# Substitutions in a minibinder against a bacterial DICT domain-containing protein

Target sequence: MKNFSIFEYALEFSMNKDVENLGEIASVARQDFERHESFVCHTTTASVEYACLMIENALLLRTNRGGRVFAGFEKFSQLQPIIDRYLRIADVSESVYLFGQDDWQPPRHPNIRLINLKSDFKLSREWFVITQSSSLSCAFLAFDEAGKDSTMPEQIRYWAWKTNNPAAVGGLVNAVEGVIDWTLAA

Starting minibinder: MDIKEILDKMTIGELMELHKEAEEAIENEEFEEYYLKDKDGNILYSFRYAEDAEQVLDELWVR

Folding the sequences together gives this model.
């Protein structure tokens, strides 16, 4: 699990399909972000956060009963400014799994489960929001090319993949469930 | 064109700037008219009052 990357897994999963590169995500129209079945892009930290916000808003605007959410942040402290949003997402979801380094403890919620990541795990450098329900299948994944030493929000440092293809989302869910199962067995 | 159609055609970078400007407009009660422009300089949307900025934020973000 130390070397597992959800982003690399996603690229292998989609290798047999033409996946358009939309360039820098800040240049992508909102409607194109929502309507493209799958695409890759490059992004800054701030743009990763905003892309995640767009998916989080879709979760809140749609019925997500029976839905599952898997979200990864580098550290749980990244949740502090947005924790109220995730509590609301948990209210409307069956389960929410939050992945990150344990540097801060969010409020308890019966539908939220925390998956602690060690700092040397590849997955602890990745941002992701993966959601699966009968009404919404969407994922956004970002891999940090610059590593931990880059702190400038304006720096382009992430390679990212977005999909709303249900089969691709299902594959991503299976992969993160494997990480969860491994973590629980440890 | 309604606000939703305008926002749907804006880029994520433009939306991030709009979000920031709307929040600042709400904090600054004496702000002058703000213009949102595309990369070519065309005016996409403008607002002058905190009520307009709140409408923008309501469309961008479930509050």

All structures and effects described here come from computation, not experiment.

## The binder's C-terminal end

The E21K+W61Y mutant's affinity for the target is estimated to be higher than the starting design's. Binder position 21, in helix 2, makes no lasting contact as either residue. In the C-terminal loop, Trp61 packs against target Leu53 and Arg85, whereas Tyr61 lies against Leu53 and Asn57. The smaller ring may fit better, although neither substitution is tested alone. This mutant becomes the current lead.

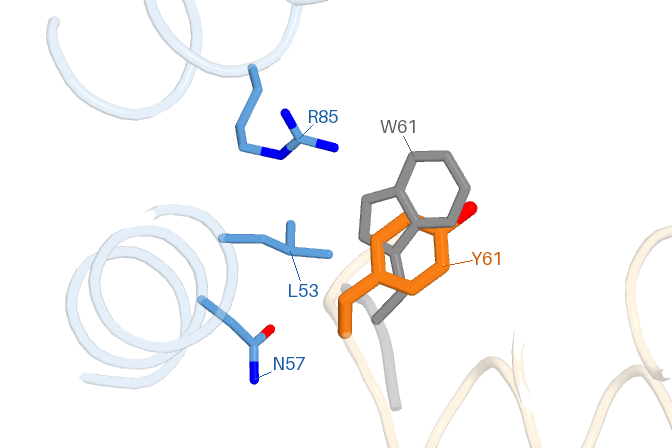
W61Y beside target Leu53, Asn57 and Arg85, with the old side chain in gray, the new one in orange and target residues in blue. The close-ups each come from a single predicted structure, whose polar contacts are dashed; the discussion ignores those that don't recur across predictions.

With L60F+Y61F in place, predicted binding falls. Binder Leu60, in helix 3, only grazes the target, while Phe60 rests against target Arg30 and forms a backbone hydrogen bond to Asn57. Phe61 leaves target Leu53 and Asn57 for Tyr50, suggesting that the paired rings displace the tail.

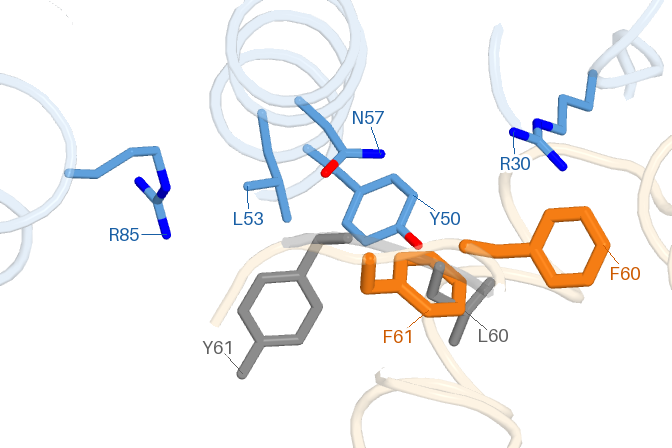
L60F+Y61F with target Arg30, Tyr50, Leu53, Asn57 and Arg85.

## Helices 1 and 2

The G13A+R63H mutant is assessed as a weaker binder than the current lead. Ala13, early in helix 2, keeps glycine's backbone hydrogen bond to target Ala26 and adds a methyl group against it, possibly crowding a close approach. At the C-terminus, His63 loses the backbone hydrogen bond that Arg63 makes to target Arg88.

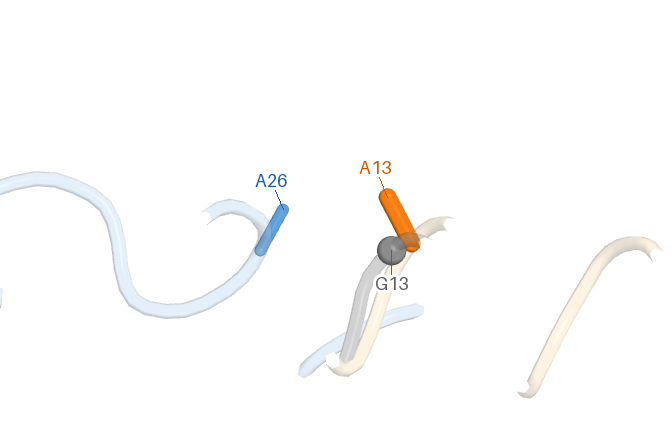
G13A next to target Ala26.

The affinity of D8Y+M16A is estimated to be far lower than the current lead's. Tyr8, in helix 1, packs on target Arg30, Gln31 and Glu34, but cannot replace Asp8's salt bridge to Arg30. In helix 2, Met16 spans target Ala46, Ser47 and Tyr50, and the short Ala16 no longer reaches Ser47. Either loss could matter.

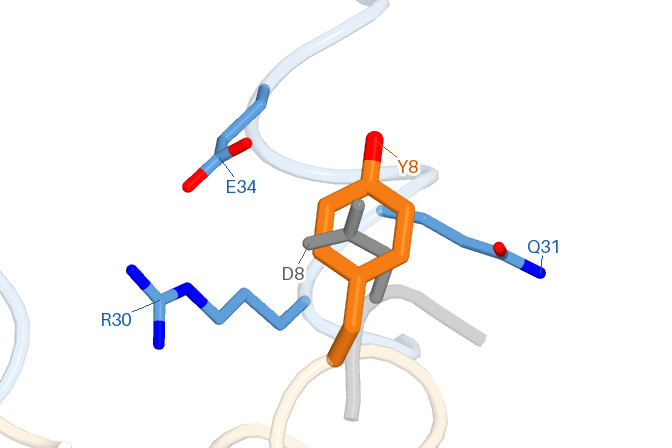
D8Y with target Arg30, Gln31 and Glu34.

With K9L+M16V+K20E, modelled binding drops. Binder position 9 only brushes target Ala29 and Gln31 as either residue, and position 20 has no stable contact. Val16 gives up target Ser47, and binder His19 loses both its packing and its hydrogen bond with target Tyr50. A short, branched side chain may seat this helix less well than flexible methionine.

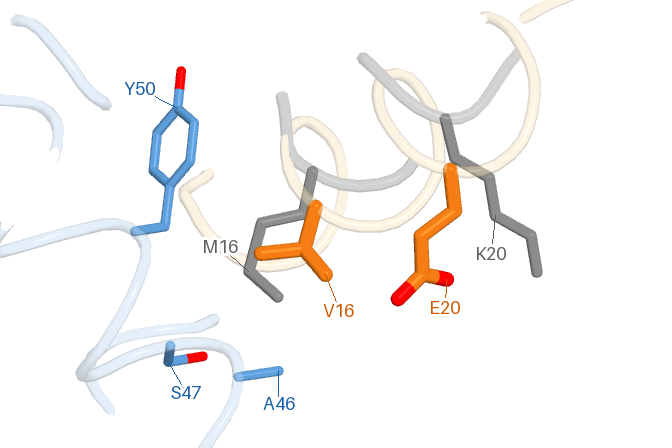
M16V+K20E with target Ala46, Ser47 and Tyr50.

For L7F+H19L+K39E, computed binding is on par with the current lead, which is retained. Leu19 packs on target Tyr50 as His19 does, but cannot hydrogen bond to it. Binder position 7 stays at the fringe of target Arg30, and loop position 39 makes no persistent contact. The His19 hydrogen bond thus looks dispensable, unless another substitution compensates.

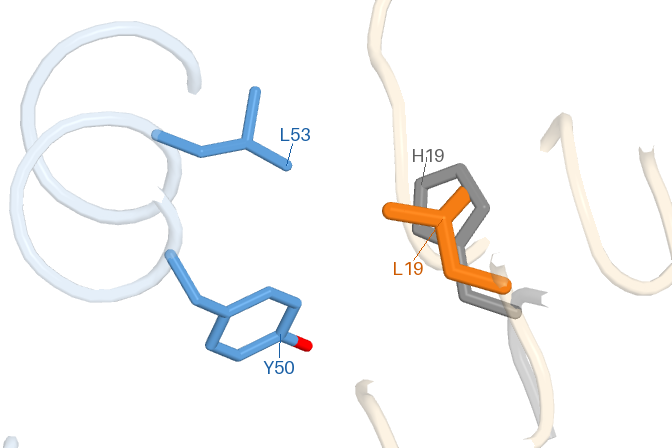
H19L near target Tyr50 and Leu53.

The L7F+I26L+E29G mutant's affinity is estimated to exceed the current lead's. Phe7, like Leu7, merely skims target Arg30, and binder positions 26 (helix 2) and 29 (a loop) have no lasting target contact before or after. Elsewhere, Arg30 gains a salt bridge from binder Glu59 and a hydrogen bond from the Lys4 backbone, though Lys4 also brings a like charge close. The benefit may be indirect, through how the binder's helices settle. All three substitutions are carried forward in the new lead.

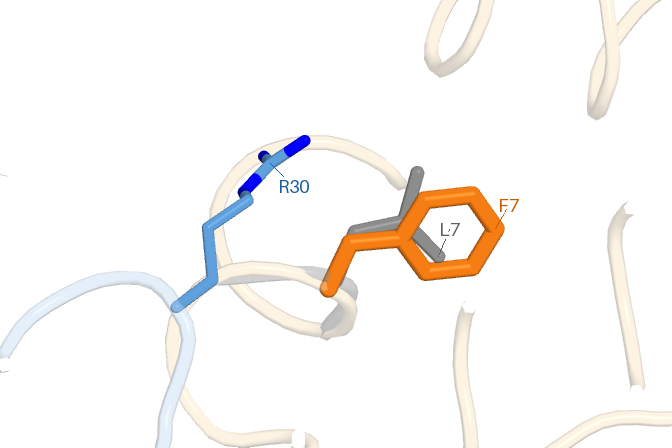
L7F beside target Arg30.

## The acidic contacts with target Arg30

With D8A+E59Q in place, predicted binding falls sharply. In the current lead, Asp8 forms salt bridges with target Arg30 and Arg35, and Glu59 in helix 3 also pairs with Arg30. Ala8 retains only the backbone hydrogen bond to target Gln31, and neutral Gln59 hardly meets Arg30. Losing this charge pairing probably outweighs any relief from removing Asp8's charge near target Glu34.

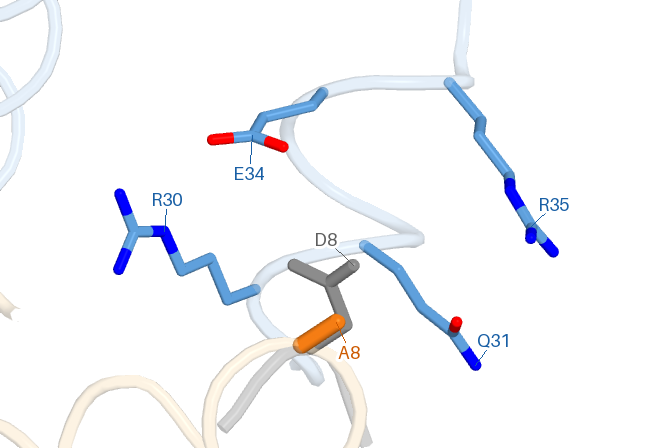
D8A with target Arg30, Gln31, Glu34 and Arg35.

## Binder position 16 and the tail

The I3L+M16V+V62G mutant is modelled as binding far more weakly than the current lead. Binder position 3 stays clear of the target, and Val16 again misses target Ser47. Val62 packs against target Asn57, Leu60 and Leu61, with backbone hydrogen bonds to Asn57 and Arg85. Gly62 keeps only glancing contact, so it plausibly removes a hydrophobic anchor and loosens the tail.

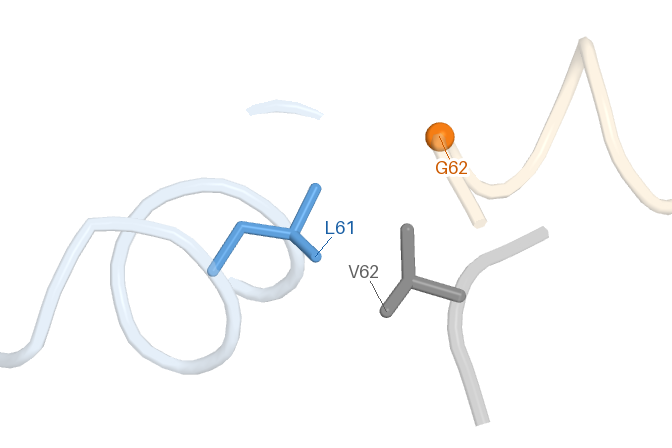
V62G near target Leu61, with the old binder superimposed on the new pose.

The estimated affinity of K9L+M16V+Q55D is below the current lead's. Binder position 9 remains peripheral, and position 55 in helix 3 holds no contact as either residue. Val16 keeps target Ala46 and Tyr50 but not Ser47, and binder His19 again parts from Tyr50.

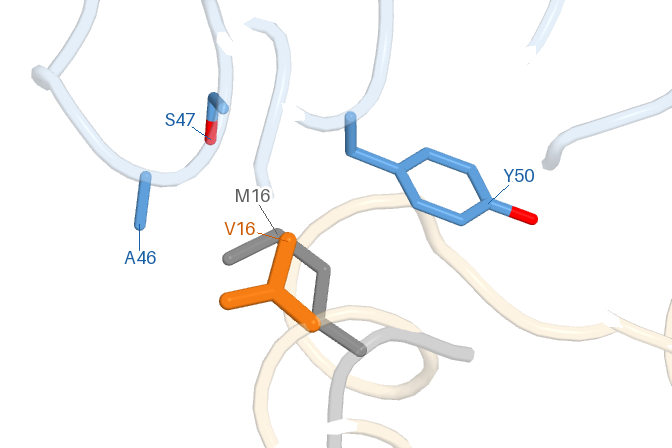
M16V with target Ala46, Ser47 and Tyr50.

With M16V+F47I, computed binding declines. Binder position 47, on a strand, has no sustained target contact either way, so the loss of target Ser47 by Val16 is the more direct explanation. An effect of Ile47 on the binder's fold remains possible.

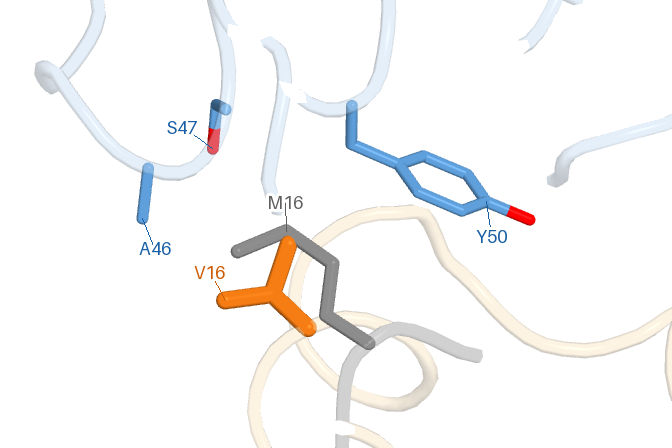
M16V against target Ala46, Ser47 and Tyr50.

Binding of M16V+K20E is also predicted to be weaker than the current lead's. Glu20 just reaches target Ala46, where Lys20 has no stable contact, and Val16 falls short of Ser47. Binder Ile12, Leu15 and Leu60 gain packing on target Tyr50 as His19 loses it. The same setback with different accompanying substitutions points to valine, although M16V is never isolated.

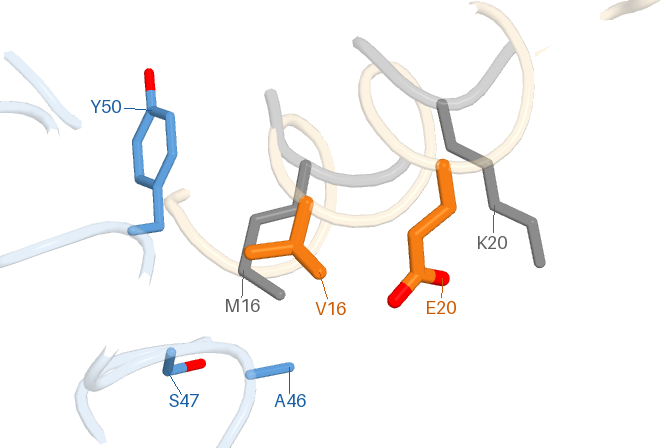
M16V+K20E beside target Ala46, Ser47 and Tyr50.

## Binder positions 60 to 63

The F7Y+Y61M+V62I mutant's affinity is estimated to be lower than the current lead's. Tyr7 stays at the edge of target Arg30. Tyr61 in this lead packs on target Leu53 and Arg85, which Met61 only grazes. Ile62 retains target Leu60 and Leu61 but loses Val62's backbone hydrogen bonds, suggesting that a flat ring followed by a compact branch fits better.

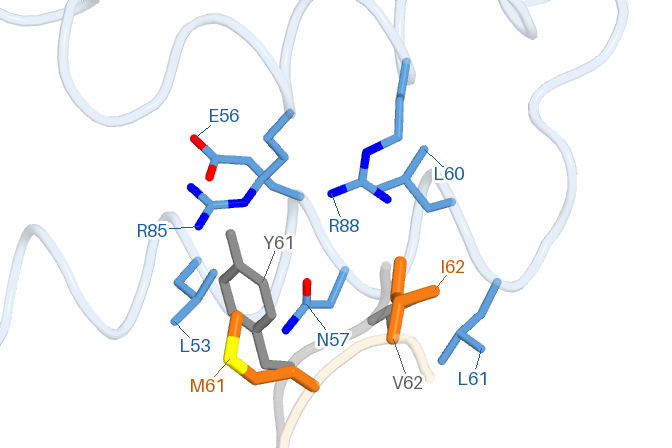
Y61M+V62I with target Leu53, Glu56, Asn57, Leu60, Leu61, Arg85 and Arg88.

With K9A+V62I+R63Q, modelled binding drops steeply. Ala9 is as peripheral as Lys9. Ile62 packs only on target Leu61, again without the backbone hydrogen bonds. Gln63 lies against target Arg30, whereas Arg63 lightly touches Arg88, so the tail appears to have shifted.

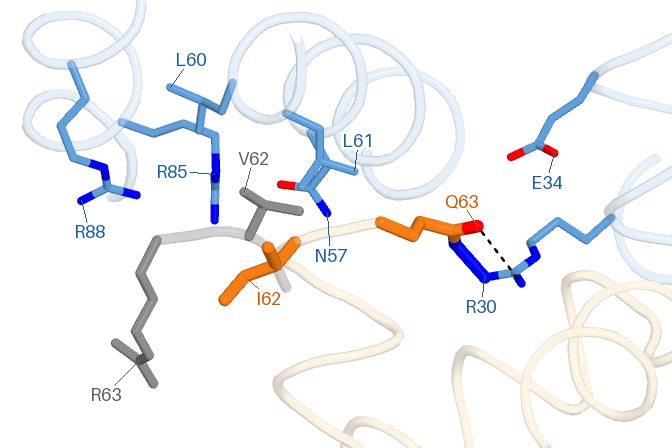
V62I+R63Q with target Arg30, Glu34, Asn57, Leu60, Leu61, Arg85 and Arg88.

The K9Q+L60M mutant is assessed as binding much more weakly than the current lead. Gln9 still skims target Ala29 and Gln31, and Met60 keeps the backbone hydrogen bond to target Asn57. Binder Val62 switches a backbone hydrogen bond from target Arg85 to Arg88, and His19 loses its bond to Tyr50. These modest changes do not explain so large a drop.

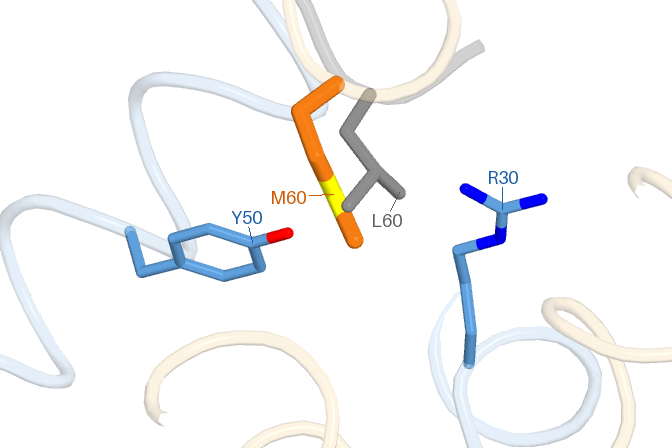
L60M near target Arg30 and Tyr50.

## The start of helix 2

The affinity of G13L+M16L is estimated to be far below the current lead's. Leu13 keeps the backbone hydrogen bond to target Ala26 but adds bulk against it, and binder Thr11 loses its own bond to that residue. Leu16, like alanine and valine, misses target Ser47. Crowding at one position and reduced reach at the other may both contribute.

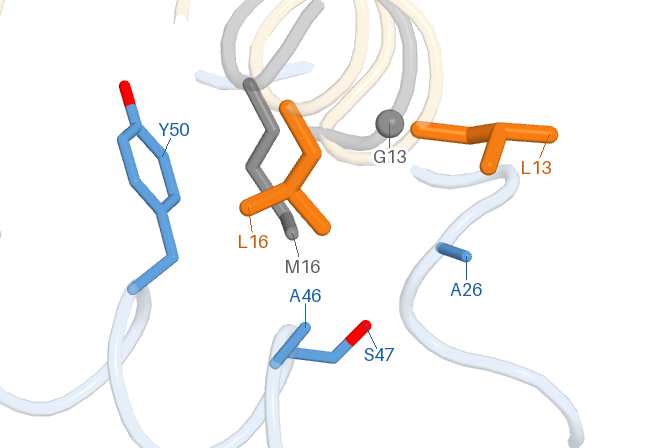
G13L+M16L with target Ala26, Ala46, Ser47 and Tyr50.

## What this target favors

The best design carries L7F+E21K+I26L+E29G+W61Y. It is predicted to bind far better than the starting design, with a confidently modelled interface.

Final sequence: MDIKEIFDKMTIGELMELHKKAEEALENGEFEEYYLKDKDGNILYSFRYAEDAEQVLDELYVR

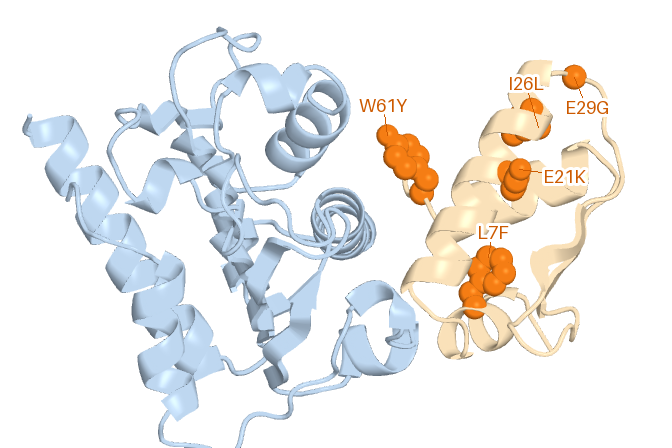
The final complex, with the target in pale blue, the binder in pale orange and side chains that differ from the start as orange spheres.

The predictions favor acidic residues at binder positions 8 and 59, facing target Arg30, with Asp8 also reaching Arg35. Binder residues 10 to 13 hydrogen bond to the target backbone at Ala26, Val28 and Arg30. Here Ile12, never varied, packs against target Ile25, Phe33 and Met54, and glycine is preferred at position 13. Position 16 favors long, unbranched methionine across target Ala46, Ser47 and Tyr50, while position 19 appears to accept histidine or leucine against Tyr50.

In the tail, the models favor binder Leu60, then Tyr61 against target Leu53 and Arg85, and Val62 against target Asn57, Leu60 and Leu61. They argue against neutralizing the acids, enlarging Gly13, replacing Met16 with shorter or branched residues, or resizing Val62. Because every mutant combines substitutions, these preferences remain inferences.